# A nanobody against a fungal PPPDE domain

The site on this PPPDE domain-containing protein from Aspergillaceae poses a problem of mixed chemistry. Aromatic and aliphatic side chains lie among acids and lysines, across strands, loops and a stretch of helix. A binder has to cover the greasy surface while making up for the water it strips from the charged groups nearby.

Target sequence: MSIKVSILVFKGDPLDYTKYRHTALFFEFPNGSTCTMHVEGAAGFFEFKTIDNYNPERSRSLTNKLIVAVLQDHISEEAIRGVVSRTPVKNTRQDMDWNCQNWVGDALARMVNSGHLNAAQKASAIDRMTDACLDAVDE

Starting nanobody (VHH): EVQLVESGGGLVQAGESLRLSCAASGSDIDRSPMGWYRQPPGKQREGVAAIYSIRNNIYAESVKGRFAISKANAKNTVYLQMNSLRPEDTAVYYCKVMADLENYWGQGTQVTVSS

A model of the two together, with the target as the first chain:
């Protein structure tokens, strides 16, 4: 059995704007455990965080769970954590428009460079994430 | 343990101003996006304003131009300046923060605007 990677998309709350919809990477491991990885914070103050065994079905703001890929059997949880956790977090004054959506894109690119995904899987996932974020209702 | 305490509510006349405060505790939330909701009598809770950075504030259309959200990082406090208040602004006002994909809310502060 193989690791499954998905993007979680959350509607903005209290106000739902495209740029401020939150996104995270969601990993389902063969042993039944899960790990959610994201950056959290205000612009300029993002921190990488993991949440073990987060249940997205309990969220009132979750709008989409977008399947990115089922990974090849040889790819380990440790390899995934190592690649994704080292994705840069951009908090300089030039980065004030950078956000969690950009981080997800950067993390997927690192997974492609490590051979975990191919470029088509990343491109499709980013397109679907972008479309999901464009569904924001308060702009 | 994230805790939020709203204050600054009260009874005012239409056209007057109030400033609400939301003091946050829990070190993980002092750098988080924060926002304000309100719940008018007999109605659903509705979004009012959110602050994502010092340059990125958003507002509900009904309060745009009258309300201003701001943040004092040194005090771990978010403010809602409410000007030109109207009777329809009467509500319990709640602040909110998101941490670890969970929402944390204060107990609320009552704002009553009489005509």
């Amino acid at each position: 059995m193989s690791i499954k990677v998905s993007i979680l998309v959350f509607k903005g709350d209290p106000l739902d704007y495209t740029k401020y919809r939150h996104t995270a990477l969601f990993f389902e491991f063969p042993n039944g455990s899960t790990c959610t990885m994201h950056v959290e914070g205000a612009a300029g103050f993002f921190e990488f965080k993991t949440i073990d065994n987060y249940n997205p079905e309990r969220s009132r703001s979750l709008t989409n769970k977008l399947i990115v890929a089922v990974l090849q059997d040889h790819i380990s949880e440790e390899a995934i954590r190592g690649v994704v956790s080292r994705t840069p977090v951009k908090n300089t004054r030039q980065d004030m428009d950078w956000n969690c959506q950009n981080w997800v894109g950067d993390a997927l690119a690192r997974m492609v460079n490590s051979g975990h995904l191919n470029a088509a899987q990343k491109a499709s996932a980013i397109d679907r994430m972008t479309d999901a974020c464009l569904d924001a209702v308060d702009e | 343990e994230v805790q939020l305490v709203e204050s600054g509510g009260g009874l005012v006349q239409a056209g007057e101003s109030l400033r609400l405060s939301c003091a946050a505790s829990g070190s993980d939330i002092d750098r988080s996006p924060m926002g304000w909701y309100r719940q008018p009598p007999g109605k659903q809770r509705e979004g009012v304003a959110a602050i994502y950075s010092i340059r990125n504030n958003i507002y509900a259309e009904s309060v745009k131009g009258r309300f201003a959200i701001s943040k004092a990082n040194a005090k771990n406090t978010v403010y809602l300046q409410m000007n030109s208040l109207r009777p329809e602004d009467t509500a319990v006002y709640y602040c909110k923060v998101m941490a670890d994909l969970e929402n944390y809310w204060g107990q609320g502060t009552q704002v009553t605007v009489s005509s």

Every structure and binding outcome here comes from computation, with no experimental measurement behind it. Residues are numbered sequentially along each chain, not by an antibody scheme.

In the starting model, the binder's CDR1 lies along the target loop from G41 to F45, and CDR2 covers target P14, L15, Y17 and Y20. Framework Y37 and CDR3 K96 engage target D13, while CDR3 L101 rests against target F10, H38, I51 and Y54. Each design is made from, and compared with, the best so far, which I call the working design.

## CDR2 and the surface around target Y20

The first design makes the CDR2 substitution R55L and is predicted to weaken binding greatly. The arginine lies against target M96, but with leucine the model cannot place the binder reliably, so there are no new contacts to read. Leucine ought to be a reasonable neighbour for methionine, which suggests that the arginine's reach or charge matters. R55 stays.

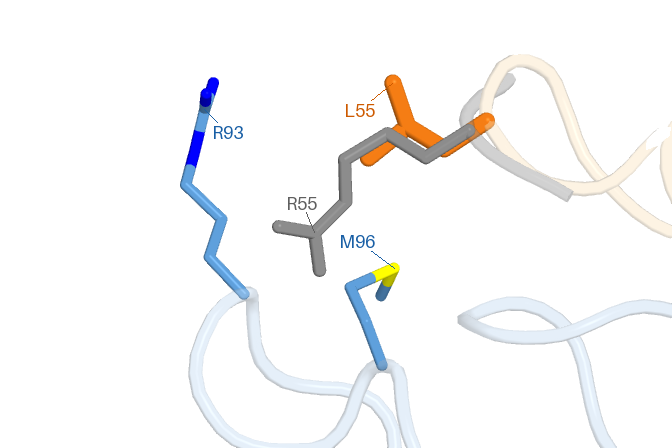
Binder R55L beside target R93 and M96, with the old side chain in gray, the new one in orange and target residues in blue. Throughout, dashed lines are the polar contacts of just the one model drawn; the description keeps to bonds found in a majority of the models.

Y52D in CDR2 with A99V in CDR3 is far less likely to bind, by the model. Binder Y52 leans on target Y20 and shares a backbone hydrogen bond with target A43, whereas binder A99 only grazes target E40. The variant has no dependable pose. I suspect the exchange of a ring for a carboxylate, which is costly to bury, but the substitutions cannot be separated.

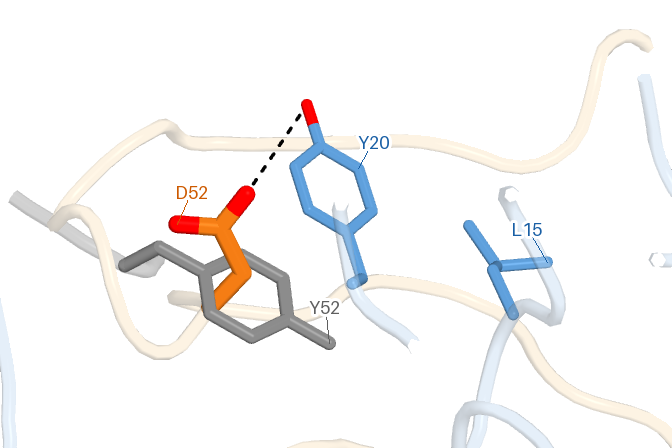
Binder Y52D with target L15 and Y20.

Pairing I58V in CDR2 with A99K is predicted to weaken binding. Valine still reaches target L15, Y17 and Y20, as isoleucine does, and the lysine only brushes target E40 and K49, without forming a salt bridge. Binder N56 loses its hydrogen bond to target Y20, perhaps because CDR2 settles differently. The starting sequence remains the working design.

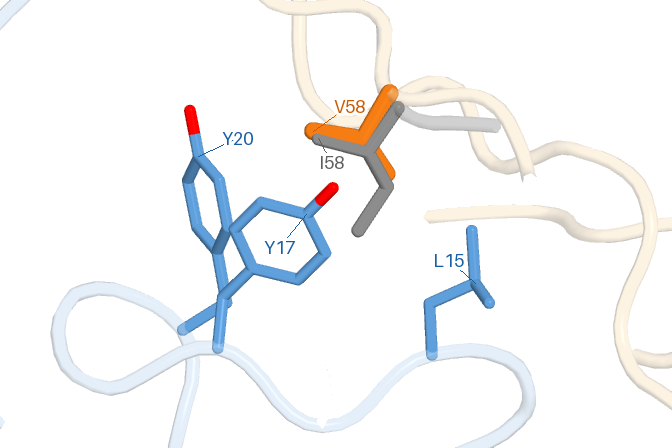
Binder I58V among target L15, Y17 and Y20.

R31K in CDR1 together with N56D in CDR2 is predicted to strengthen binding. The lysine does what the arginine did, lying against target F45 and bonding backbone to backbone with target A42. The aspartate preserves the asparagine's packing and hydrogen bond with target Y20 and adds a salt bridge to target K19. A complementary charge on an almost unchanged shape is the likelier explanation, though it is not tested alone. Both substitutions are carried forward.

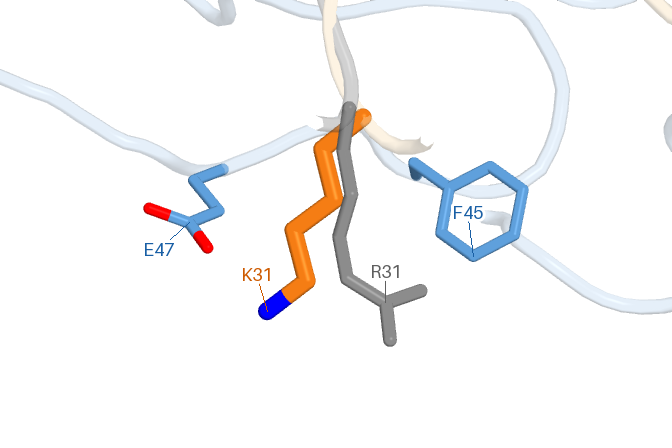
Binder R31K near target F45 and E47.

## CDR1, CDR3 and the neighbouring CDR2 contacts

With D30E in CDR1, the model finds the binder more likely to bind. Aspartate only skims target A42 and F45, while glutamate settles against F45. The charge is the same, so the extra methylene probably supplies the reach to meet the ring. E30 joins the working design.

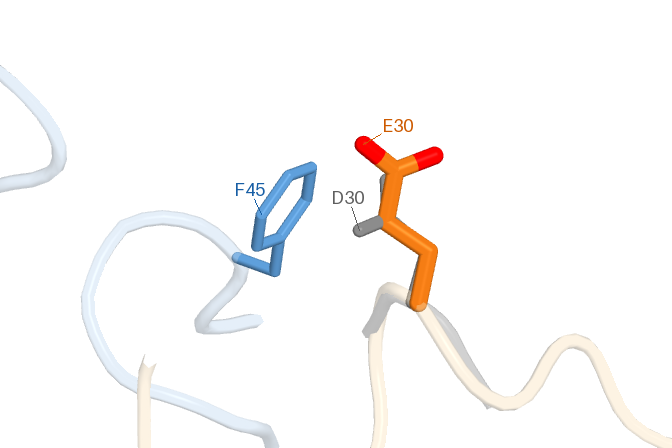
Binder D30E beside target F45.

S32M in CDR1 plus L101Q in CDR3 weakens predicted binding. Methionine, like serine, hardly meets target A42. Glutamine gives up the leucine's contacts with target F10, H38, I51 and Y54 and finds no lasting partner, as one might expect of an amide on a largely hydrophobic patch. Elsewhere, binder M98 comes against target D13, and binder K96 loses its hydrogen bond to that residue's backbone. Neither substitution is kept.

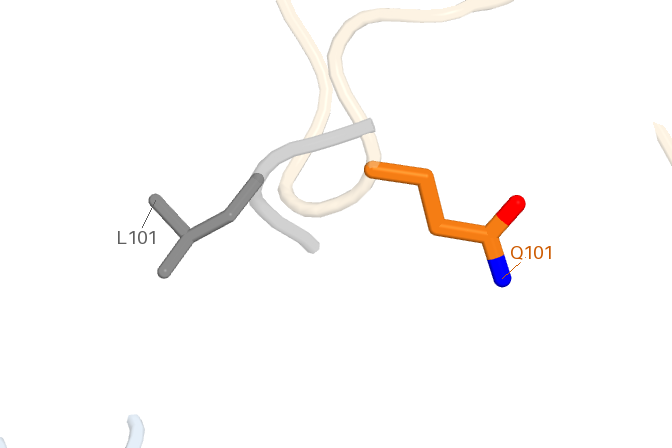
Binder L101Q, with the old binder laid onto the new pose and no target residue close enough to draw.

The CDR2 pair Y52H and I58L makes binding less likely in the model. Histidine retains the tyrosine's contact with target Y20 and its backbone bond to target A43, although with a smaller, more polar ring. Leucine keeps target Y17 and Y20 but loses L15, presumably because it branches at a different carbon. Either change could loosen the fit.

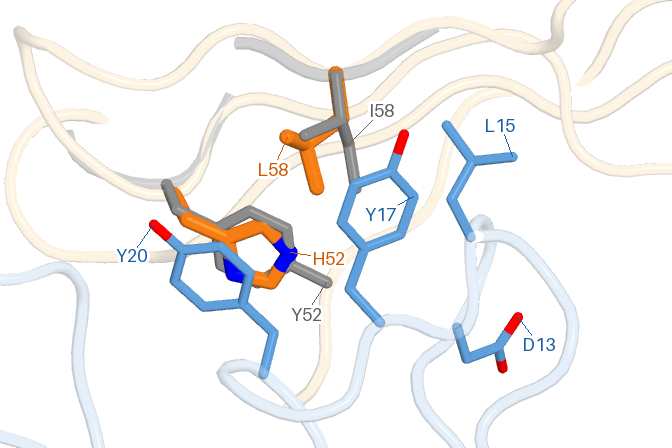
Binder Y52H and I58L with target D13, L15, Y17 and Y20.

S32Y on its own leaves predicted binding essentially unchanged. The serine sits at the fringe of target A42, and the tyrosine also approaches target E40 and K49 without engaging any of them firmly. There seems to be room for a ring but no reward for bulk alone, and the working design retains serine.

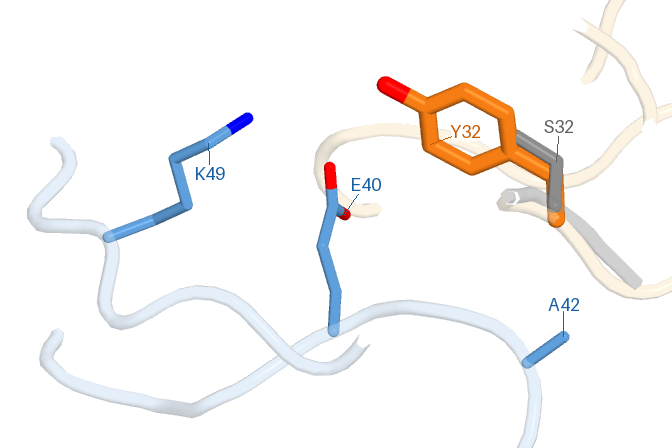
Binder S32Y near target E40, A42 and K49.

A design combining E30L and P33S in CDR1 with K96R and L101Y in CDR3 is predicted to weaken binding sharply. Binder L30 still meets target F45, but S33 nearly loses the proline's hold on target G41 and A42. Binder R96 keeps the salt bridge to target D13 without the backbone hydrogen bond. Binder Y101 hydrogen-bonds to target H38 and lies against it and I51, but loses target F10 and Y54. Several losses may add up here, and all four substitutions are dropped.

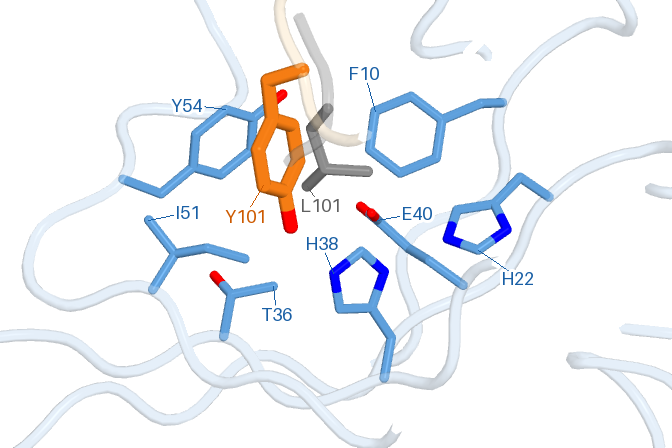
Binder L101Y among target F10, H22, T36, H38, E40, I51 and Y54.

K31G, in CDR1, is less likely to bind, by the model. The backbone bond to target A42 survives, but the contact with target F45 goes with the side chain. A new hydrogen bond from the backbone of binder Y59 to target Y17 does not compensate. Lysine and arginine probably both serve by laying methylenes against the ring, and glycine may also make the loop floppier.

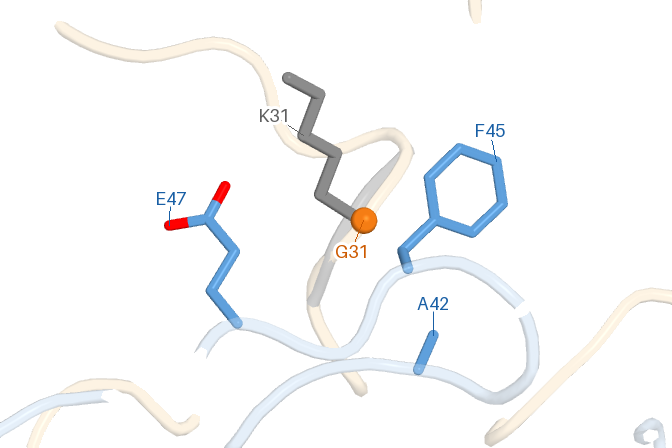
Binder K31G with target A42, F45 and E47.

S32Y accompanied by the CDR3 substitutions M98R, A99S and N103D is predicted to strengthen binding. Where binder M98 only grazes target E40, arginine forms a salt bridge with target D13 and a hydrogen bond with target S61. Binder Y32 now hydrogen-bonds to target K49, while S99 stays as peripheral as the alanine. Binder D103 puts a like charge near target D13, which the asparagine scarcely met. The backbone of D13 also trades its hydrogen bond with binder K96 for one with binder Y52.

Since S32Y alone makes little difference, the arginine is my leading candidate, although the substitutions may cooperate and D103 could even be a cost. All four enter the working design.

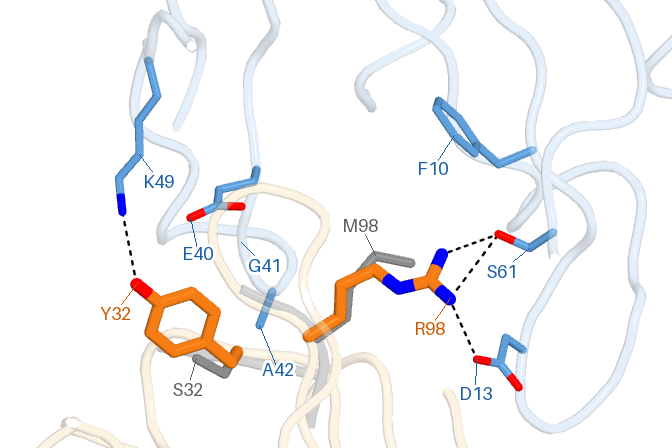
Binder M98R and S32Y with target F10, D13, E40, G41, A42, K49 and S61.

## CDR2, binder P33 and the target's loops and strands

Making Y52H, D56Y and I58V in CDR2 along with L101H in CDR3 gives a large drop in predicted binding. Binder H52 lacks the tyrosine's bond to the target D13 backbone, while V58 keeps the isoleucine's partners. Binder Y56 spreads over target K19, Y20 and M96 and hydrogen-bonds to target D97, but forfeits the K19 salt bridge and the Y20 hydrogen bond.

Binder H101 gains hydrogen bonds to target H38 and E40 while losing target F10 and Y54. Elsewhere, the backbone of binder Y59 bonds to target Y17, and binder R98 releases target D13 and S61. The new hydrogen bonds apparently cannot repay the lost ion pairs and hydrophobic cover.

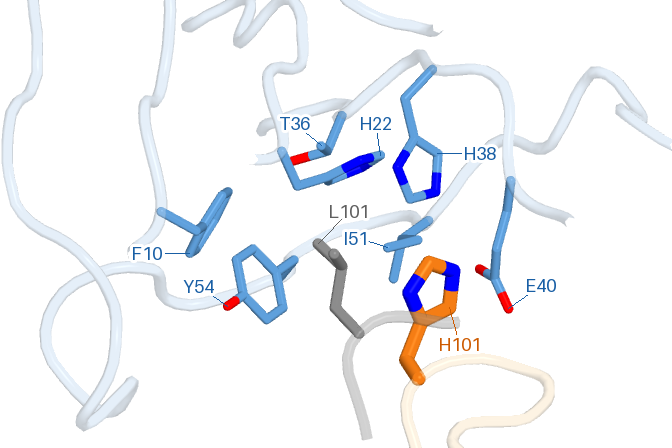
Binder L101H among target F10, H22, T36, H38, E40, I51 and Y54.

P33T in CDR1 with Y52W in CDR2 is predicted to weaken binding. Threonine keeps the proline's contact with target A42 but loses G41. Tryptophan lies against target D13 and Y20, yet the hydrogen bonds to the backbones of target D13 and A43 are gone. The indole has no hydroxyl, and its bulk may push the main chains out of register.

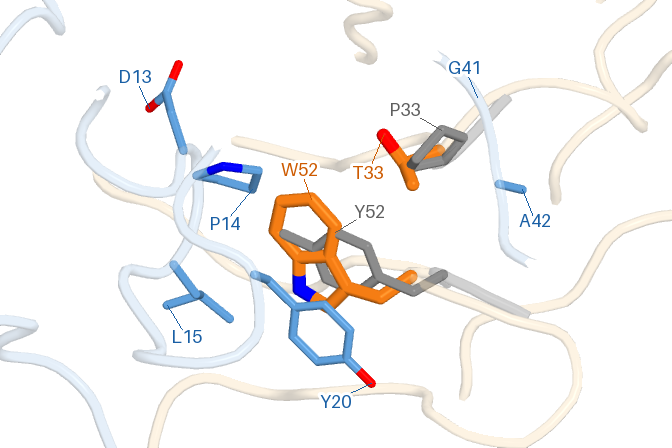
Binder Y52W and P33T with target D13, P14, L15, Y20, G41 and A42.

The single substitution P33K lowers the modelled likelihood of binding. Lysine contacts target G41 but loses A42. Serine, threonine and lysine thus each fail to reproduce the proline's contacts, which suggests that its compact, rigid ring suits this stretch of small target residues. P33 stays.

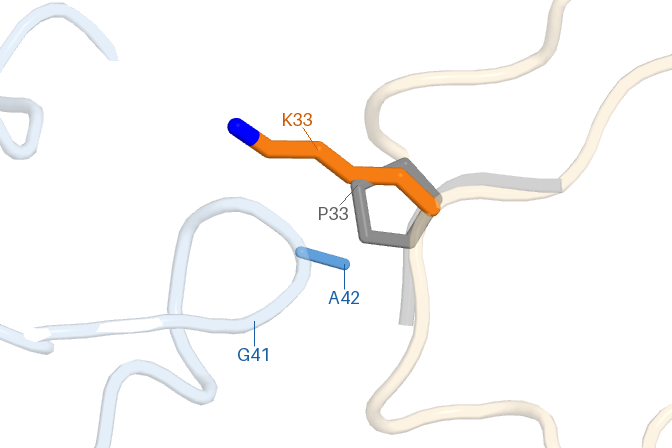
Binder P33K beside target G41 and A42.

For A50V with D56L, both in CDR2, the prediction is weaker binding. Valine meets target P14 just as alanine does. Leucine stays against target Y20 but can neither hydrogen-bond to it nor pair with target K19, and binder Y52 loses its bond to the target D13 backbone. This fits a preference for aspartate at binder position 56, although crowding by the valine may contribute. Neither substitution is kept.

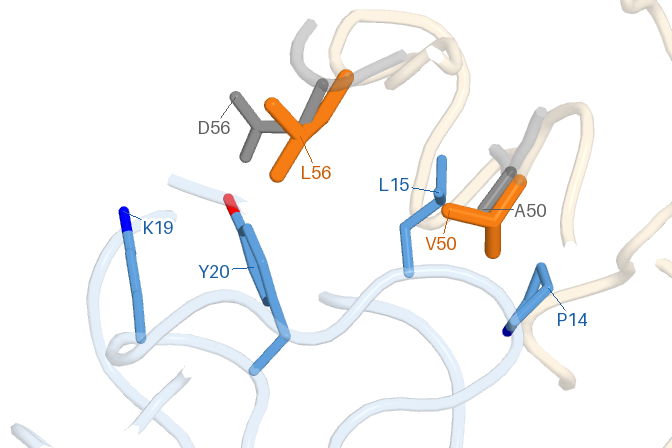
Binder D56L and A50V with target P14, L15, K19 and Y20.

## The whole interface

The best design carries D30E, R31K, S32Y, N56D, M98R, A99S and N103D. By the model it is far more likely to bind than the starting nanobody, and its interface is predicted with confidence.

Final sequence: EVQLVESGGGLVQAGESLRLSCAASGSDIEKYPMGWYRQPPGKQREGVAAIYSIRDNIYAESVKGRFAISKANAKNTVYLQMNSLRPEDTAVYYCKVRSDLEDYWGQGTQVTVSS

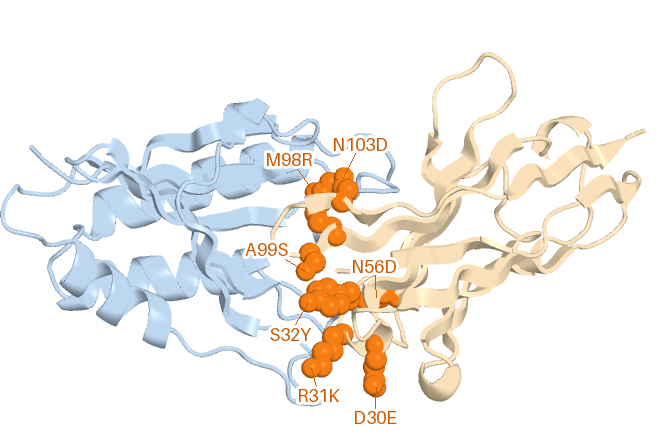
The final complex, with the target in pale blue, the binder in pale orange and the side chains that differ from the start as orange spheres.

The predictions favor a binder that combines close nonpolar fit with well-placed charges. The cleanest evidence, from single substitutions, supports long side chains at binder positions 30 and 31 against target F45, proline at 33 against target G41 and A42, and arginine over leucine at 55.

The combined substitutions point, less certainly, to aspartate at binder position 56 for target K19 and Y20, and to lysine at 96 and arginine at 98 for target D13. They also favor tyrosine at 52 for its ring and hydroxyl, isoleucine at 58 across target L15, Y17 and Y20, and leucine at 101 on the patch around target F10 and Y54. Binder Y32 can reach target K49 but brings no predicted gain alone, and binder Y37 holds target D13 and P14 without ever being varied.

The changes to avoid, on these predictions, are removing the side chain at binder position 31, replacing the proline at 33, resizing the ring at 52, trading the acid at 56 for hydrophobic bulk, and putting a polar group at 101, even one that offers a new hydrogen bond.